# Mutating a minibinder against an Acidobacteriota response regulator

The target was a response regulator from Acidobacteriota, possibly a single domain of the protein. Its site was a largely hydrophobic surface of helices, strands and loops, with several charged residues.

Target sequence: MIPVKCLIADDADGARELLRYVLEGQEIEVIEARDGQEAIDLALEHTPDFVILDIGMPKVDGFGVVSALRGMQIFNATPILALTAASGDLNRRDFEKAGFTAWLPKPIRPAIIRQALADFTC

Starting binder, 82 residues: SPELDRAIAEAARLVRRLTRKYARAYRNLDRAEDQWIANGKDDPSQTVFQYSFFMEKHHMIRLIAAQKHYQQLLAEKAALEQ

Here is the predicted structure of the unmutated complex.
Amino acid sequence: MIPVKCLIADDADGARELLRYVLEGQEIEVIEARDGQEAIDLALEHTPDFVILDIGMPKVDGFGVVSALRGMQIFNATPILALTAASGDLNRRDFEKAGFTAWLPKPIRPAIIRQALADFTC
Amino acid sequence: SPELDRAIAEAARLVRRLTRKYARAYRNLDRAEDQWIANGKDDPSQTVFQYSFFMEKHHMIRLIAAQKHYQQLLAEKAALEQ
């Protein structure tokens, strides 16, 4: 059986660790990147089934990463999810135009993610 | 192989079932996001939005796993027919 693979790109250790914990609990192989260039390199090496990107990463930000990946045919249909600050004027159209399939405002509340997992597995 | 054919049929049924579950979770998320925006991005609506987001992602992950399993079985059948 070929495992499901997720690439998480976030320079913040706490958010990355929370997401890794939840995904590994579902037997998903997690690949971690700390900046946008590393995210691009690891996506090419590992061909993840879906990607979670923090927008505000150093070197290449999340918009730069999604642009690079969508320029490659192998990632045309890959779900790419944005994590972004809750504030500001960015909207659904901005993320969809950039190539993201979904977005979630930060901060992510650990209690909510744990509750969703518990309800899903019940 | 009758056993492999049966496994392929079962995997296909699972993919169809999980596709419907994912589609429902997707609509729930879309509605929760719209409500969050309509409420001025307030804290209670953001809680519902985050919950719906992770529910939808859990369904997405389960569907991806089922699709990979189905494709693996199809590849096994193709290899046996060579």
């Amino acid at each position: 059986m070929i495992p499901v693979k997720c690439l998480i790109a976030d320079d913040a250790d706490g958010a990355r660790e929370l997401l890794r914990y939840v995904l590994e609990g579902q037997e998903i192989e997690v690949i971690e990147a700390r900046d946008g260039q590393e995210a691009i390199d690891l996506a090419l090496e590992h061909t993840p089934d879906f990607v979670i990107l923090d927008i505000g990463m150093p070197k290449v930000d999340g918009f730069g990463v999604v642009s690079a990946l969508r320029g490659m045919q192998i990632f045309n249909a890959t779900p790419i999810l944005a994590l972004t600050a809750a504030s500001g004027d960015l909207n659904r159209r901005d993320f969809e135009k950039a190539g993201f399939t979904a977005w979630l405002p930060k901060p992510i509340r650990p209690a909510i993610i744990r509750q969703a997992l518990a309800d899903f597995t019940c | 192989s009758p056993e492999l054919d049966r496994a392929i049929a079962e995997a296909a049924r699972l993919v169809r079932r999980l596709t419907r579950k994912y589609a429902r979770a997707y609509r729930n998320l879309d509605r929760a996001e719209d409500q969050w925006i309509a409420n001025g991005k307030d804290d209670p609506s953001q809680t519902v939005f985050q919950y719906s987001f992770f529910m939808e992602k859990h369904h997405m992950i389960r569907l991806i796993a089922a699709q990979k399993h189905y494709q693996q079985l199809l590849a096994e059948k193709a290899a046996l027919e060579q």

All structures and binding changes described here were computed, and none was measured. Each trial mutated the parent sequence, meaning the best binder design up to that point.

## Trial 1: p.Met55Leu

Binder Met55, in helix 2, rested against target Ala116 and Phe120. Compared with the parent sequence, the mutation was predicted to reduce affinity. Leucine kept only Phe120, and neighboring binder residues also lost contacts. Methionine's longer, unbranched chain probably fitted better.

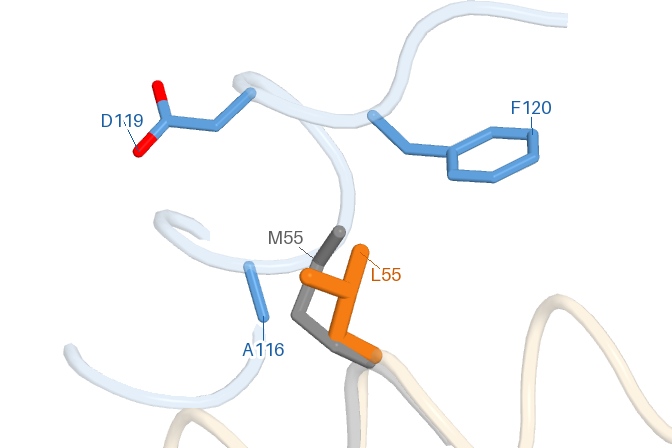
p.Met55Leu beside target Ala116, Asp119 and Phe120, with the old side chain gray, the new one orange and target residues blue. Throughout, dashed lines are the polar contacts of just the one model drawn; the text counts only contacts that most of the models share.

## Trial 2: p.Phe54Ile and p.Ala65Ser

In binder helix 2, Phe54 nestled among target Leu19, Leu104, Ile108 and Ile113, while Ala65 grazed target Val4. Predicted affinity was severely compromised. No reliable pose emerged. Isoleucine may have underfilled the hydrophobic pocket, although neither mutation was tested alone.

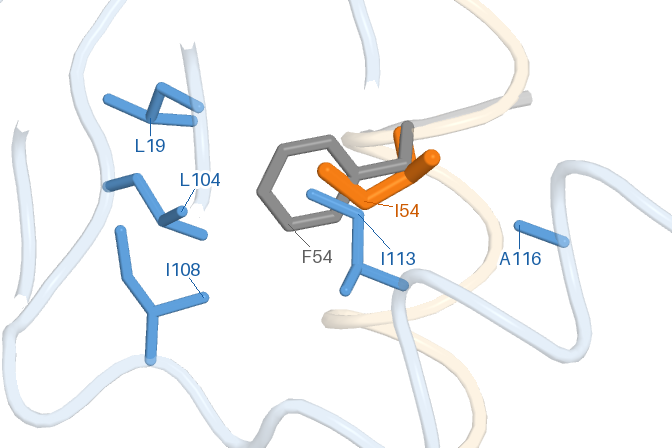
p.Phe54Ile overlaid on the parent pose, near target Leu19, Leu104, Ile108 and Ile113.

## Trial 3: p.Gln46Glu and p.Phe54Leu

Binder Gln46, in helix 2, brushed target Pro105 and Pro107, while Phe54 occupied its pocket. The pair was unfavorable for modelled binding. Glutamate only skimmed target Pro105 and Arg109. Leucine met target Ile112, Ile113 and Ala116 but missed Leu19, Leu104 and Ile108, suggesting insufficient reach, though either mutation could have contributed.

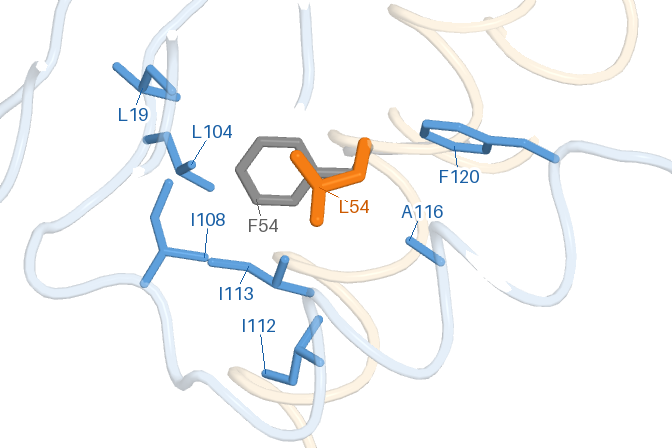
p.Phe54Leu with target Leu19, Leu104, Ile108, Ile112, Ile113 and Ala116.

## Trial 4: p.His58Leu and p.Ala65Gly

Binder His58, in helix 2, hydrogen-bonded to target Gln26 and lay against Ala116, Leu117 and Phe120; binder Ala65 scarcely reached target Val4. Together, the mutations were predicted to enhance affinity, and both entered the parent sequence. Leucine retained histidine's packing partners without the hydrogen bond, and glycine remained marginal. A nonpolar side chain plausibly suited this mostly hydrophobic patch, but its contribution was not isolated.

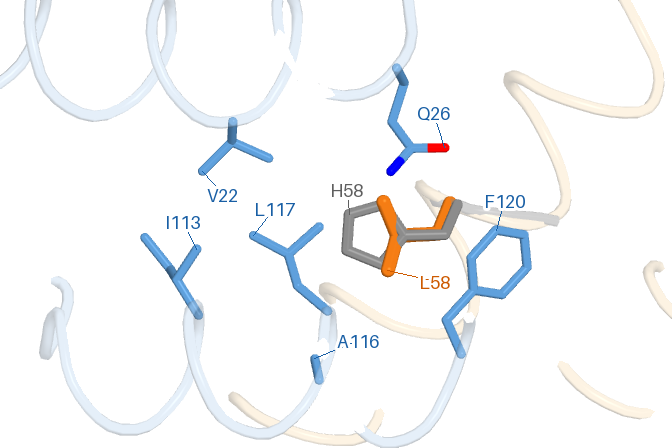
p.His58Leu among target Gln26, Ala116, Leu117 and Phe120.

## Trial 5: p.His59Thr

Binder His59, in helix 2, leaned on target Phe120. Computed affinity was strongly compromised. The variant could not be placed with confidence. Short, beta-branched threonine may have fallen short of the aromatic ring or weakened the helix.

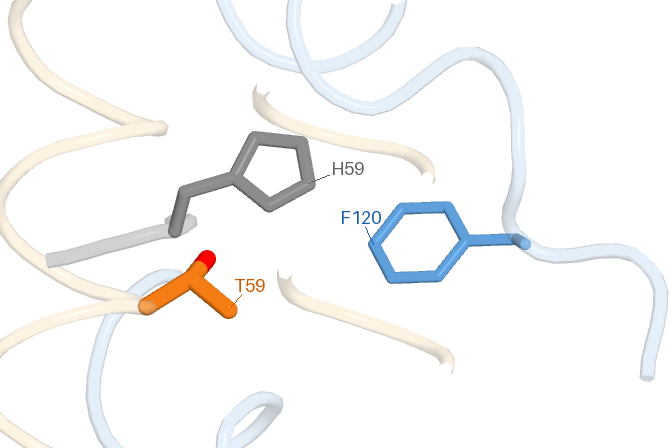
p.His59Thr beside target Phe120.

## Trial 6: p.Phe53Leu

Binder Phe53, in helix 2, covered target strand residues Trp103 and Leu104. The mutation was highly unfavorable for predicted binding. No dependable pose resulted, perhaps because leucine could not replace the ring's broad face against the strand.

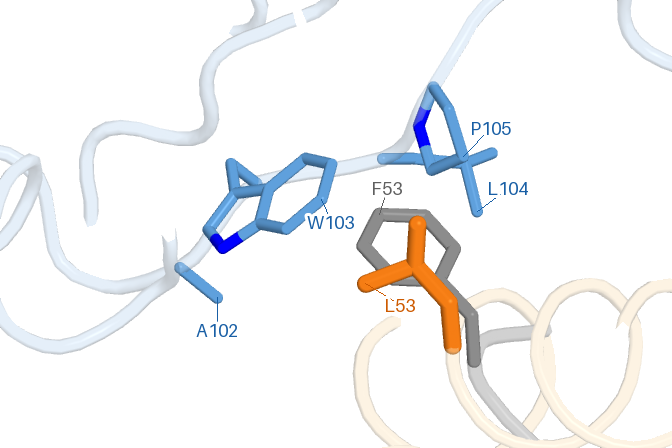
p.Phe53Leu overlaid on the parent pose, beside target Ala102, Trp103, Leu104 and Pro105.

## Trial 7: p.Ile37Gln

Binder Ile37, in helix 1, had no persistent contact with the target. The mutation was predicted to reduce affinity sharply relative to the parent sequence. Glutamine also lacked a steady partner, yet the pose changed. Contacts did not explain this; isoleucine may have supported the binder's own fold.

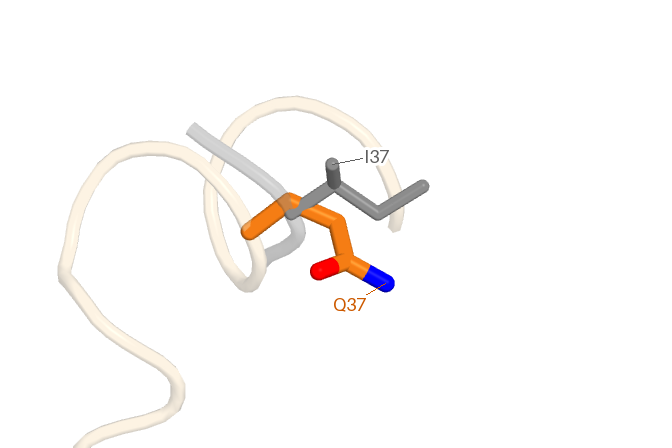
p.Ile37Gln with the parent binder overlaid on the new pose and no target residue close enough to draw.

## Trial 8: p.Met60Val

Binder Met60, in helix 2, touched target Phe50 and Pro79. Expected affinity was heavily compromised. The binder's placement became uncertain. Valine preserved hydrophobicity but was probably too short for this patch.

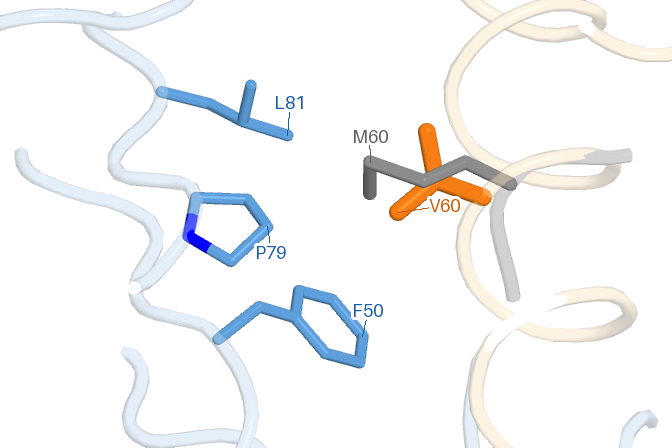
p.Met60Val overlaid on the parent pose, near target Phe50, Pro79 and Leu81.

## Trial 9: p.Asp30Glu

Binder Asp30, in helix 1, formed a salt bridge with target Arg92. The mutation was very unfavorable for computed binding. Although the charge was conserved, no reliable complex emerged. The extra methylene may have disturbed the arrangement around that arginine, which also paired with binder Glu33 and Asp34.

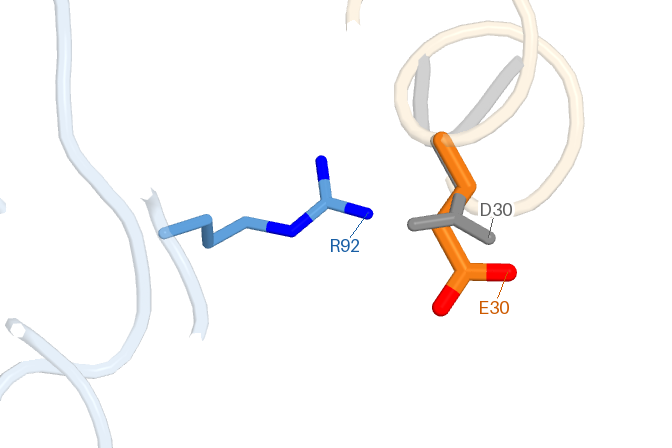
p.Asp30Glu overlaid on the parent pose, beside target Arg92.

## Trial 10: p.Phe54Met and p.Met55Leu

Binder Phe54 now contacted target Leu104, Ile108 and Ile113, and binder Met55 still met target Ala116 and Phe120. The pair was predicted to reduce affinity greatly. The pose was unresolved. Removing the ring may have compounded the penalty seen earlier for p.Met55Leu alone.

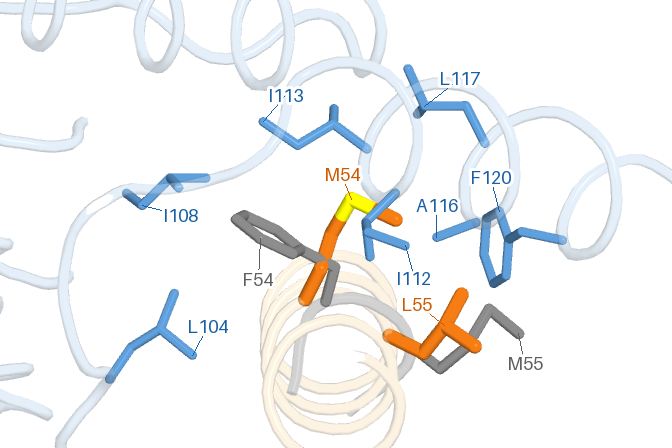
p.Phe54Met and p.Met55Leu overlaid on the parent pose, near target Leu104, Ile108, Ile113, Ala116 and Phe120.

## Trial 11: p.Phe53Met

Binder Phe53 still lay over target Trp103 and Leu104. Modelled affinity was severely compromised. Like leucine, methionine gave no trustworthy pose, suggesting that aromatic shape mattered beyond hydrophobicity.

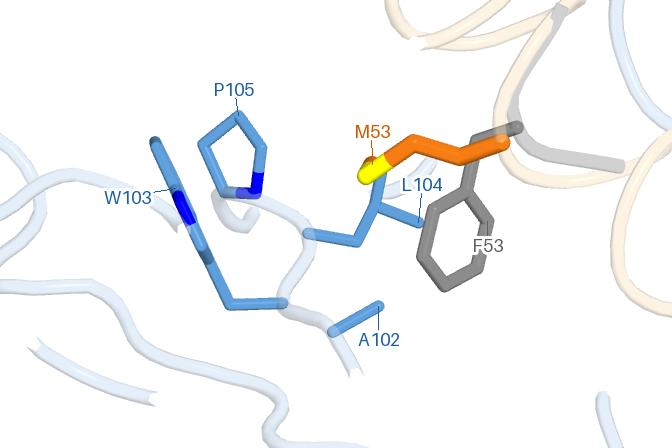
p.Phe53Met overlaid on the parent pose, beside target Ala102, Trp103, Leu104 and Pro105.

## Trial 12: p.Met60Asp

Binder Met60 sat against target Phe50 and Pro79. The mutation was strongly unfavorable for predicted binding. Placement was again uncertain. Aspartate shared valine's short reach and probably added the cost of putting a charge against a nonpolar surface.

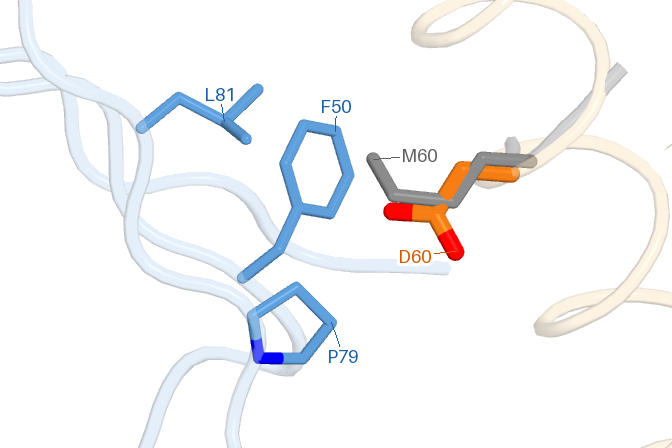
p.Met60Asp overlaid on the parent pose, near target Phe50, Pro79 and Leu81.

## Trial 13: p.Phe54Trp

Binder Phe54 sat among target Leu104, Ile108 and Ile113. Compared with the parent sequence, the mutation was predicted to enhance affinity, and it was carried forward. Tryptophan touched target Leu104 and Ile113 and recovered Leu19, a contact lost in trial 4. Binder Gln46 and Gln50 gained packing against target Pro105 and Arg109, respectively, while binder Phe49 lost target Leu104. The larger ring likely filled the pocket better, consistent with the setbacks in variants carrying smaller residues here.

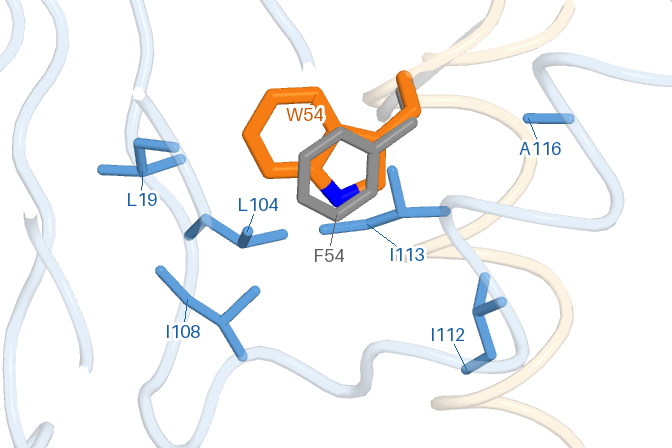
p.Phe54Trp among target Leu19, Leu104, Ile108 and Ile113.

## Trial 14: p.Gln46Lys

Binder Gln46 now lay against target Pro105 and Arg109, hydrogen-bonding to the latter. Predicted affinity was compromised. Lysine kept only the proline contact, and binder Gln50 stopped packing against the arginine. The missing hydrogen bond and repulsion between positive charges were plausible causes.

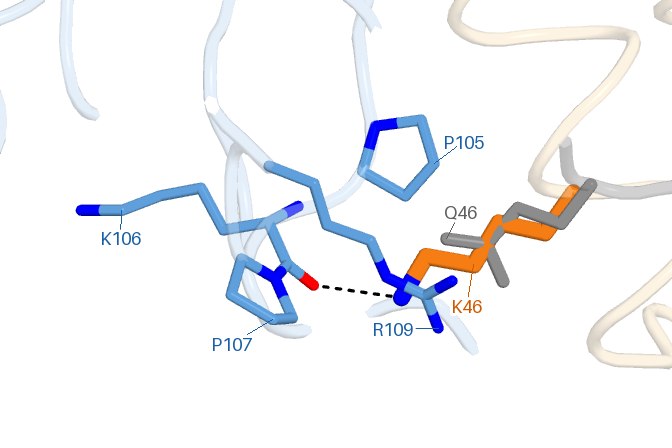
p.Gln46Lys near target Pro105, Lys106, Pro107 and Arg109.

## Trial 15: p.Lys57Met

Binder Lys57, in helix 2, contacted target Leu81. The mutation was favorable for computed binding and joined the parent sequence. Methionine kept that contact and added target Leu23, probably benefiting from similar reach without a charge in hydrophobic surroundings. Binder Phe53 also reached target Leu81. Hydrogen bonds appeared from binder Tyr26 and Asp30 to target Thr101 and Arg92, respectively, while one from binder Gln50 to target Pro105 disappeared.

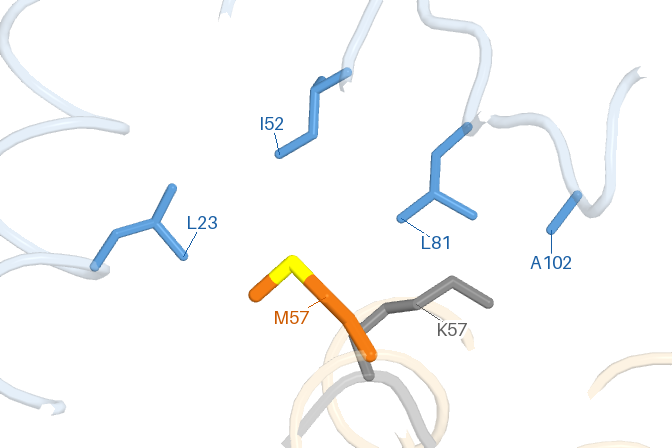
p.Lys57Met among target Leu23, Ile52, Leu81 and Ala102.

## Trial 16: p.Phe53Leu

Binder Phe53 now spanned target Leu81, Leu83, Ala102, Trp103 and Leu104. Against this parent sequence, the mutation was predicted to reduce affinity. Leucine touched only target Pro105, and the newly gained helix 1 hydrogen bonds were lost, though binder Tyr26 found target Arg92. The penalty was milder than in trial 6, perhaps because the intervening mutations steadied the interface.

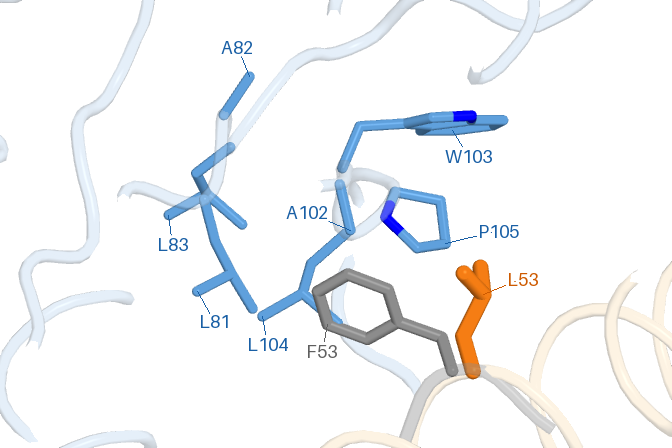
p.Phe53Leu with target Leu81, Leu83, Ala102, Trp103, Leu104 and Pro105.

## The resulting design

The best design carried p.Phe54Trp, p.Lys57Met, p.His58Leu and p.Ala65Gly. It was predicted to bind far better than the starting binder, with a confidently modelled interface.

Final sequence: SPELDRAIAEAARLVRRLTRKYARAYRNLDRAEDQWIANGKDDPSQTVFQYSFWMEMLHMIRLIGAQKHYQQLLAEKAALEQ

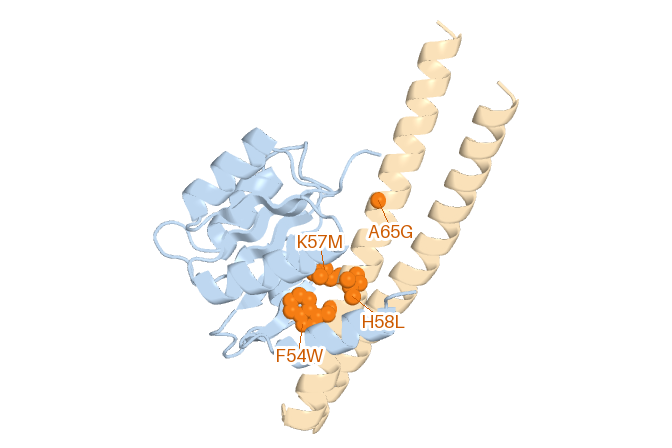
The whole final complex, with the target pale blue, the binder pale orange and side chains differing from the start as orange spheres.

## What the predictions favored

The predictions favored a hydrophobic face on binder helix 2: Phe53 across the target's strands, Trp54 in the aliphatic pocket, and long, uncharged methionines at 55, 57 and 60. Binder His59 and Leu58 lay against target Phe120, although Leu58 was tested only alongside Gly65.

Around that core, they favored specific polar partners for the target's arginines: binder Asp30 for Arg92, and neutral binder Gln46 for Arg109.

Binder changes to avoid, on these predictions, were nonaromatic residues at 53 and probably 54, shorter side chains at 55, 59 and 60, and lysine at 46 or 57. Lengthening Asp30 and making Ile37 polar were also strongly disfavored, even though the first preserved charge and the second lay outside the direct contacts.